User: Here is the target, an acetyltransferase from Pseudomonadota: MRIATLIPTDVAAYRALMLEAYEQAPDAFTTTADEREAEPESWWVKRMGSAVGLATSFGAWQGSSLVGTVALKYSAKPKTLHSALVLGMYVQPEQRGKGIGLALLNAAIAAASARPEVLALTLTLTEGNAPALRLYRSAGFVSWGTQPQAIRTSAGLKGKVHMSLALSKSHAPEA

And the starting 70-residue minibinder: SERELLLIFIKDLIKYARKRANTPKMRAALAILEYLKEKIENGEELSPEDLRAYYIVEEILESMKDNDNF

Folding the sequences together gives this model.
């Protein structure tokens, strides 16, 4: 199992994995698989990340097979340059319980931490998603609010849980 | 090339925005994108301010497609 930054030549694997995610866990996403399937390959490159843009993605590889992913999106707005969004977390069901989700999340945290201007990560998850909540808490994320009635699911309207992680920044001693 | 990839991204966003150009915000977003597209096609470099404008417009338009991260 190898964790690596995804590059544009990985886009076919990324698209296939994310379309699987929309189909397997529709209640975790506000967008349907059909809506995403209609997007051109260039949109998937942009979402996954490239040398141009504010997105970067990490993949978990089992040999040549992409089995998990997470994305990180930085902000361009002056008042929010300090905040980055974690999104698009998915690990194939057969690969769960092996620490892959945490390894992906730690790669995203490390990448964000390497940017001195980034001080916090944020994310959202569907209310009631206990496995995701446990994963994010294990990485140090703290829940700070729930937006009620944020998404329609097979079990009715659910809230959207908002979490954040304050990034530790070393401060160089004064000479 | 990064320049060619950025032009592709801008053209995709223009297509999306033109289908929704019924509000002042969407028309302003479209105008910014068309300005950037023309600048690249004319062989001009985008300034840091131009790139920031691109990223802000991209963020606005993609947020209208709802976030996928639950």
């Amino acid at each position: 199992m190898r964790i690596a930054t995804l590059i544009p030549t990985d886009v076919a694997a990324y698209r296939a994995l994310m379309l699987e995610a929309y189909e397997q866990a529709p209640d975790a996403f506000t967008t349907t698989a059909d809506e995403r399937e209609a997007e051109p390959e260039s949109w998937w490159v942009k979402r996954m990340g490239s040398a141009v843009g504010l997105a970067t993605s990490f993949g978990a590889w089992q040999g040549s097979s992409l089995v998990g992913t997470v994305a990180l999106k930085y902000s361009a707005k002056p008042k929010t340059l300090h905040s980055a969004l974690v999104l698009g977390m998915y690990v194939q069901p057969e690969q769960r319980g092996k620490g892959i989700g945490l390894a992906l999340l730690n790669a995203a945290i490390a990448a964000a931490s390497a940017r001195p201007e980034v001080l916090a990560l944020t994310l959202t998850l569907t209310e009631g998603n206990a496995p995701a909540l446990r994963l994010y808490r294990s990485a140090g994320f703290v829940s700070w609010g729930t937006q009620p009635q944020a998404i329609r699911t097979s079990a009715g309207l659910k809230g959207k849980v908002h979490m954040s992680l304050a990034l530790s920044k070393s401060h160089a001693p004064e000479a | 090339s990064e320049r060619e990839l950025l032009l592709i991204f801008i053209k995709d966003l223009i297509k999306y925005a033109r289908k929704r150009a019924n509000t002042p915000k969407m028309r302003a977003a479209l105008a910014i994108l068309e300005y950037l597209k023309e600048k690249i096609e004319n062989g001009e470099e985008l300034s840091p301010e131009d790139l920031r404008a691109y990223y802000i417009v991209e963020e606005i338009l993609e947020s209208m497609k709802d976030n996928d991260n639950f």

How does it sit?

Expert: Binder helix 1 packs Glu2, Leu5 and Phe9 around target Val52. Helix 3 brings Tyr55 and Ile56 to target Ala76, and Glu58 and Glu62 to target Lys46. The tail, ending in Phe70, lies along the target's Phe29–Thr31 loop. Every structure and outcome here is computed, not measured.

User: What does Glu58Tyr do to the binder?

Expert: It comes out far behind the start in the prediction. Glu58 forms salt bridges with target Lys46 and Lys73, while the variant has no reliable placement. Losing the negative charge between two lysines is a likely cause.

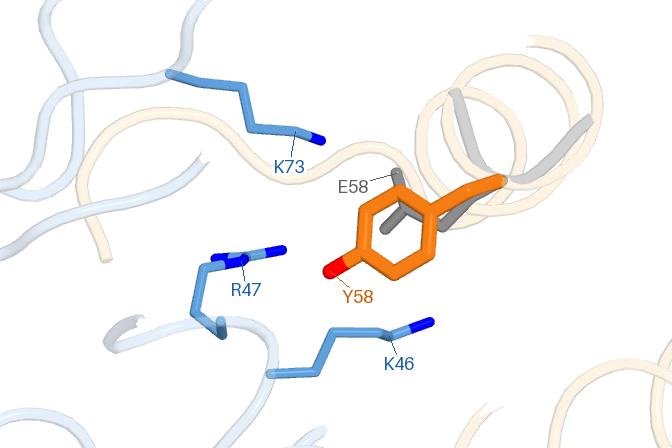
Glu58Tyr, overlaid on the earlier pose near target Lys46, Arg47 and Lys73, with the old side chain gray, the new orange and target residues blue. These views use one predicted model apiece and draw its polar contacts as dashes; some don't hold up in repeat predictions, and the text doesn't count them.

User: And Glu2Leu/Leu13Lys/Asn69Ser?

Expert: By the score, it is far inferior. Originally, Glu2 rests on target Ala51 and Val52, Leu13 grazes target Lys46, and Asn69 contacts target Leu87 and Thr124. No trustworthy pose remains, and the blame cannot be apportioned.

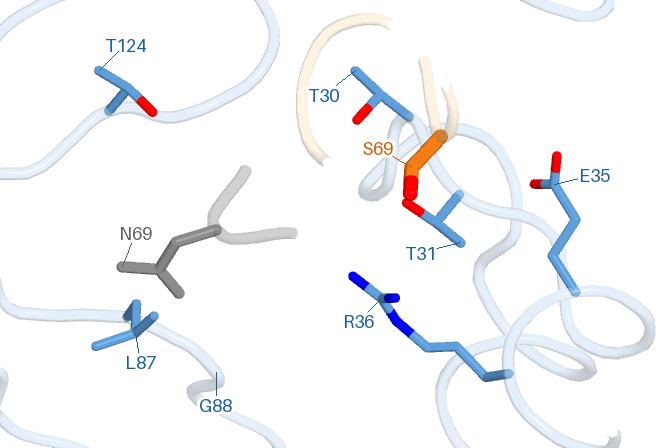
Asn69Ser, overlaid on the earlier pose near target Thr30, Leu87 and Thr124.

User: What about Phe70Val?

Expert: It comes out about level, so the start remains the working design. The ring packs against target Ala28, Phe29, Leu125 and Thr126, whereas valine only brushes Leu87 and its neighbors. That ring packing appears dispensable.

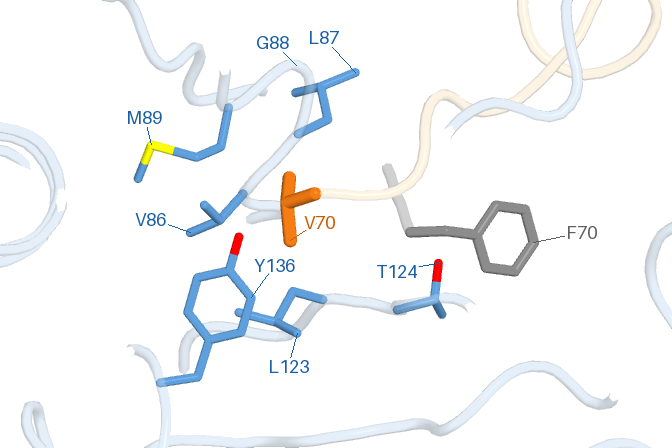
Phe70Val near target Leu87, Gly88 and Met89, with the old binder overlaid on the new pose.

User: How does Asp66Gly fare?

Expert: This substitution comes out ahead in the prediction and is kept. Asp66, just past helix 3, leans on target Thr30; glycine instead makes a backbone hydrogen bond to target Arg36. Its flexibility may help the tail settle, although binder Asp68 loses a bond to target Thr31.

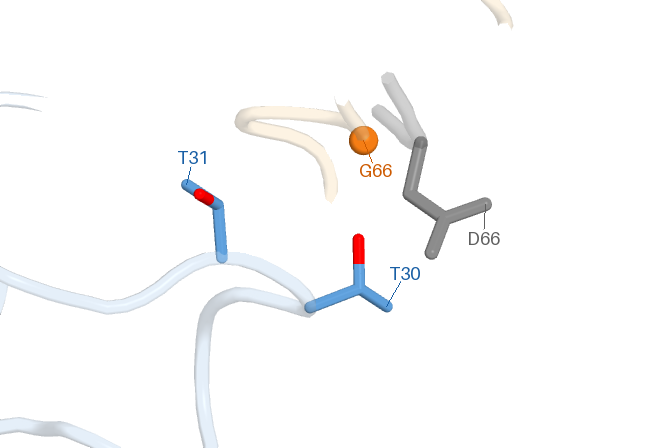
Asp66Gly beside target Thr30 and Thr31.

User: What happens with Ile40Leu/Tyr55Leu/Phe70Trp?

Expert: The trio is superior by the score and becomes the working design. The pose shifts. Trp70 exchanges phenylalanine's backbone bonds with target Ala28 and Thr126 for bonds with Thr30, and spreads its larger ring across target Arg47, Ala71, Leu87 and Gly88. Leu55 keeps target Gly53 and Leu54 but leaves Ala76, which binder Ile56 now touches. Position 40, in helix 2, has no lasting contact either way. The broad tryptophan packing may help, but no substitution is isolated.

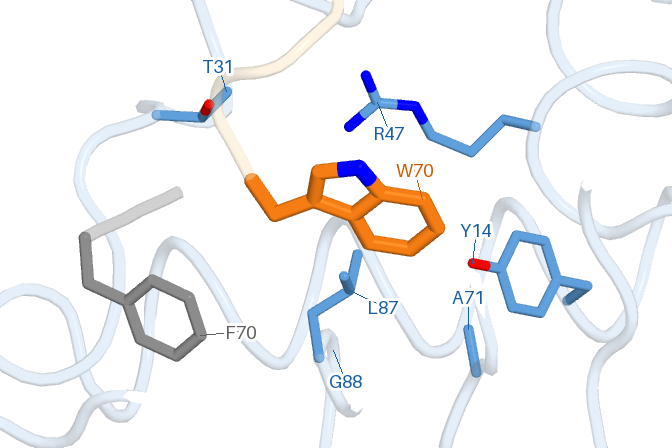
Phe70Trp among target Arg47, Ala71, Leu87 and Gly88, with the old binder overlaid on the new pose.

User: And Phe9Tyr/Trp70Met?

Expert: The pair comes out behind the working design in the prediction. Tyr9 retains phenylalanine's packing on target Lys46 and Val52, adding Ser42 and Ser50. As the pose shifts, Met70 moves to target Met89 and Tyr90, abandoning tryptophan's site and its Thr30 bonds. That may be the cost, though either substitution could contribute.

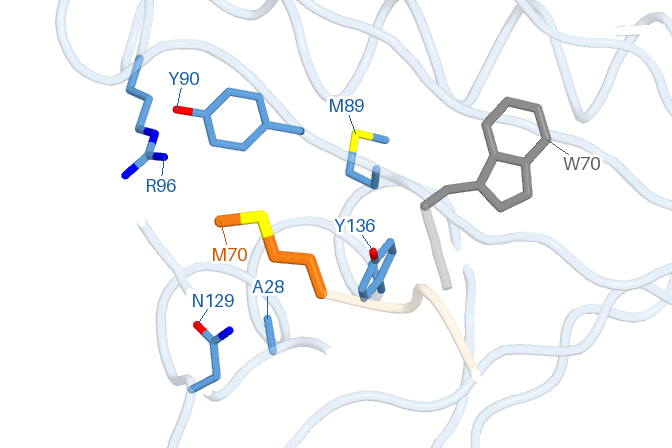
Trp70Met near target Met89, Tyr90 and Tyr136, with the old binder overlaid on the new pose.

User: What about Glu2Leu/Phe9Gln?

Expert: It is far inferior by the score, with no dependable pose. Both original residues touch target Val52. Polar glutamine may replace the ring poorly, but Glu2Leu could also matter.

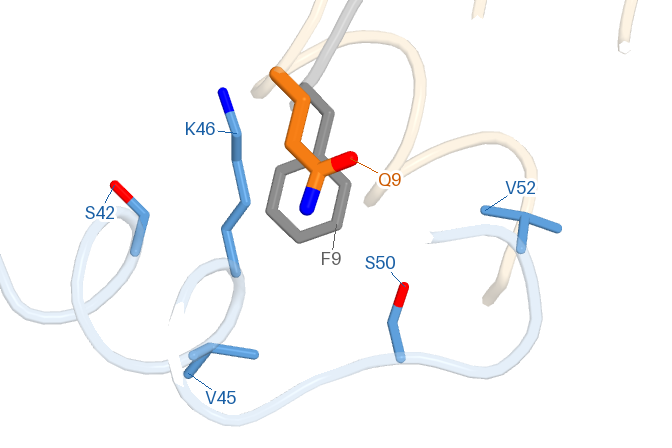
Phe9Gln near target Lys46 and Val52.

User: What does Leu6Asn do?

Expert: It comes out far behind, and the prediction cannot place it convincingly. Leu6 only skims target Val52, so contacts hardly explain this. Asparagine, polar and a poor helix former, might destabilize helix 1.

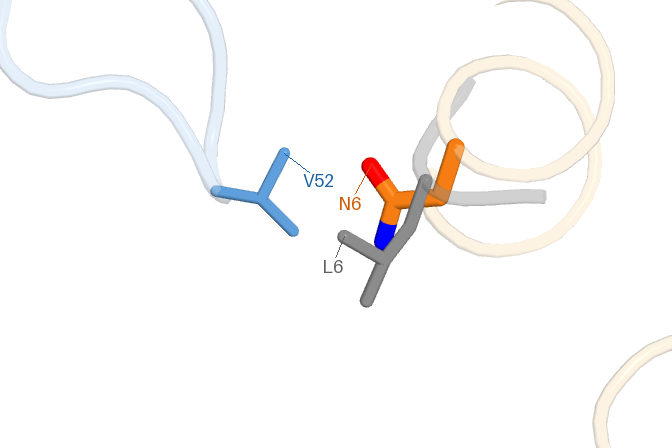
Leu6Asn beside target Val52.

User: And Leu6Met/Phe9Pro?

Expert: By the score this is far inferior, and its placement is uncertain. Methionine keeps position 6 hydrophobic, but proline removes the ring lying on target Lys46 and Val52 and tends to break helices. Proline is the likelier cause, though untested alone.

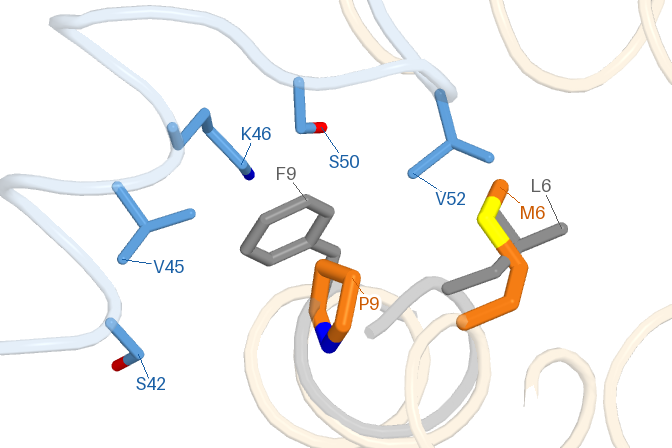
Leu6Met/Phe9Pro, overlaid on the earlier pose near target Lys46 and Val52.

User: How about Asn69Glu?

Expert: The prediction has it coming out behind. In the working design, the backbone of Asn69 hydrogen-bonds to target Thr31, Arg36 and Arg47; Glu69 merely grazes target Phe29. Asparagine may support a tail shape that permits those bonds.

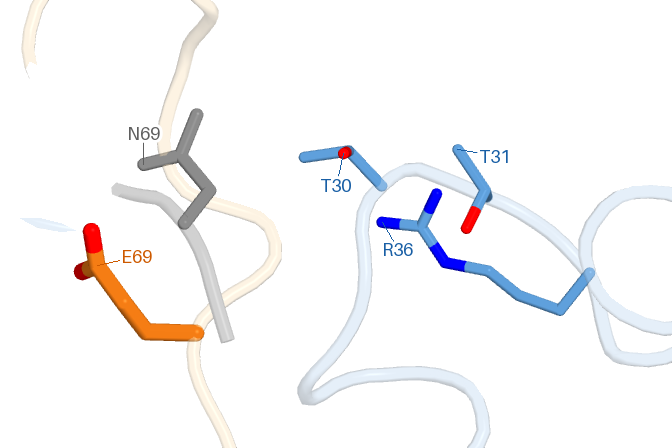
Asn69Glu near target Thr30, Thr31 and Arg36.

User: What of Glu2Arg/Asp68Asn?

Expert: That variant is inferior by the score. Arg2 keeps target Val52 but loses Ala51. Asn68 gains a hydrogen bond to target Lys73, which Asp68 scarcely reaches, while binder Glu62 stops packing against target Lys46. Both substitutions make the binder more positive, which may suit this basic surface poorly.

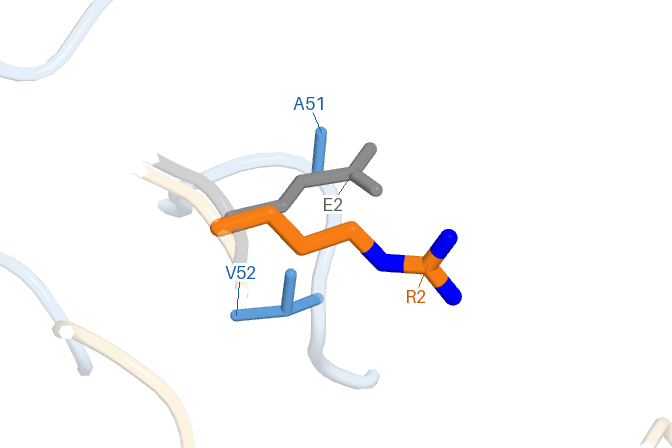
Glu2Arg beside target Ala51 and Val52.

User: And Glu2Ala/Ile56Val/Glu58Lys?

Expert: It comes out far behind in the prediction, without a credible pose. Alanine and valine shorten side chains touching target Val52 and Ala76, respectively. Lys58 puts a positive charge where glutamate pairs with target Lys46. Repulsion is plausible, though its share is unknown.

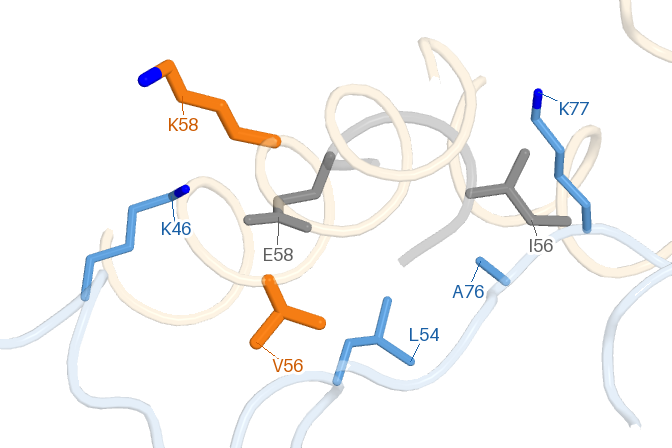
Ile56Val/Glu58Lys near target Lys46, Leu54, Ala76 and Lys77.

User: What does Glu2Asp/Phe9Arg/Asn67Leu give?

Expert: A design inferior by the score. The pose shifts, and Asp2 hardly reaches target Ala51 and Val52. Arg9 leaves Val52 and brings its positive charge close to target Lys46. In the tail, Leu67 packs against target Glu35 and Arg36 but lacks asparagine's hydrogen bonds to Arg36 and Arg47. Any of these could hurt.

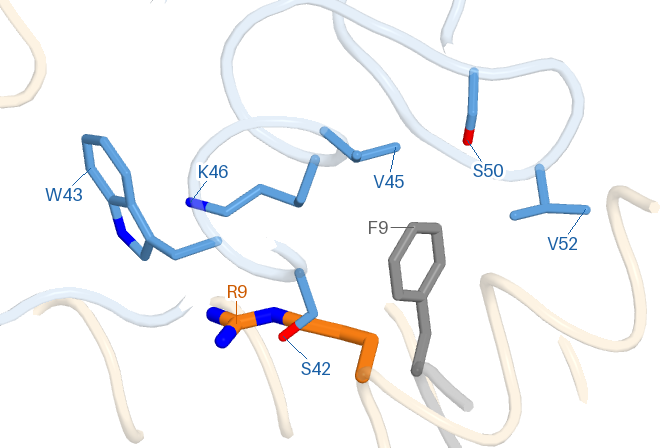
Phe9Arg near target Ser42, Trp43, Lys46 and Val52.

User: And Phe9Gly?

Expert: This comes out far behind, with no reliable pose predicted. Glycine removes the ring covering target Lys46 and Val52 and may loosen the helix. As a lone substitution, it shows that Phe9 matters to the prediction.

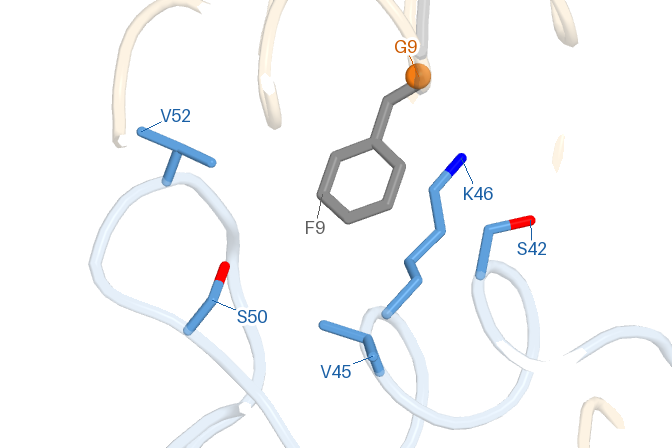
Phe9Gly, overlaid on the earlier pose near target Lys46 and Val52.

User: What about Ile56Leu/Glu58Asp?

Expert: Superior by the score, it becomes the working design. Leu56 keeps isoleucine's contact with target Ala76 and adds Lys77, while the shorter Asp58 preserves the salt bridge to target Lys46. Extra packing with the charge retained may explain the gain, but neither is tried alone.

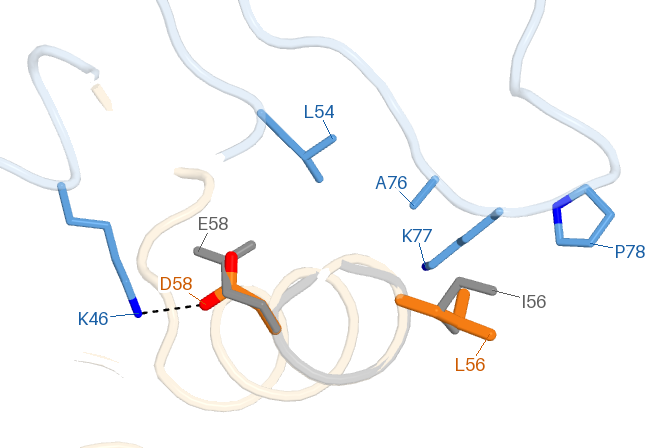
Ile56Leu/Glu58Asp near target Lys46, Ala76 and Lys77.

User: Which design is best overall?

Expert: The one carrying Ile40Leu/Tyr55Leu/Ile56Leu/Glu58Asp/Asp66Gly/Phe70Trp. It comes out far ahead of the start, with a confidently predicted interface: SERELLLIFIKDLIKYARKRANTPKMRAALAILEYLKEKLENGEELSPEDLRAYLLVDEILESMKGNDNW

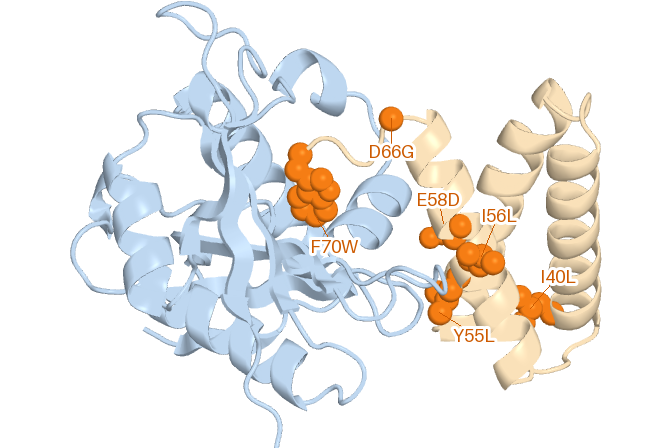
The final complex, with the target pale blue, the binder pale orange and side chains that differ from the start as orange spheres.

User: So what does this target want from a binder?

Expert: On helix 1, the predictions favor hydrophobic Leu6 and Phe9 against target Val52, with Glu2 alongside. On helix 3, they favor acids at 58 and 62 facing target Lys46, Glu59 hydrogen-bonding to the target's Ser75–Lys77 loop, and leucines at 55 and 56 against target Leu54 and Ala76.

In the tail, they favor flexible Gly66, then Asn67 and Asn69 bonding to target Arg36 and Arg47, and Asp68 paired with target Lys73. Trp70 belongs to the best combination, though its own contribution is unresolved.

They disfavor glycine at 9, asparagine at 6, tyrosine at 58 and glutamate at 69. Positive charges near target Lys46 and proline in helix 1 also look unfavorable, although that evidence comes only from combined substitutions.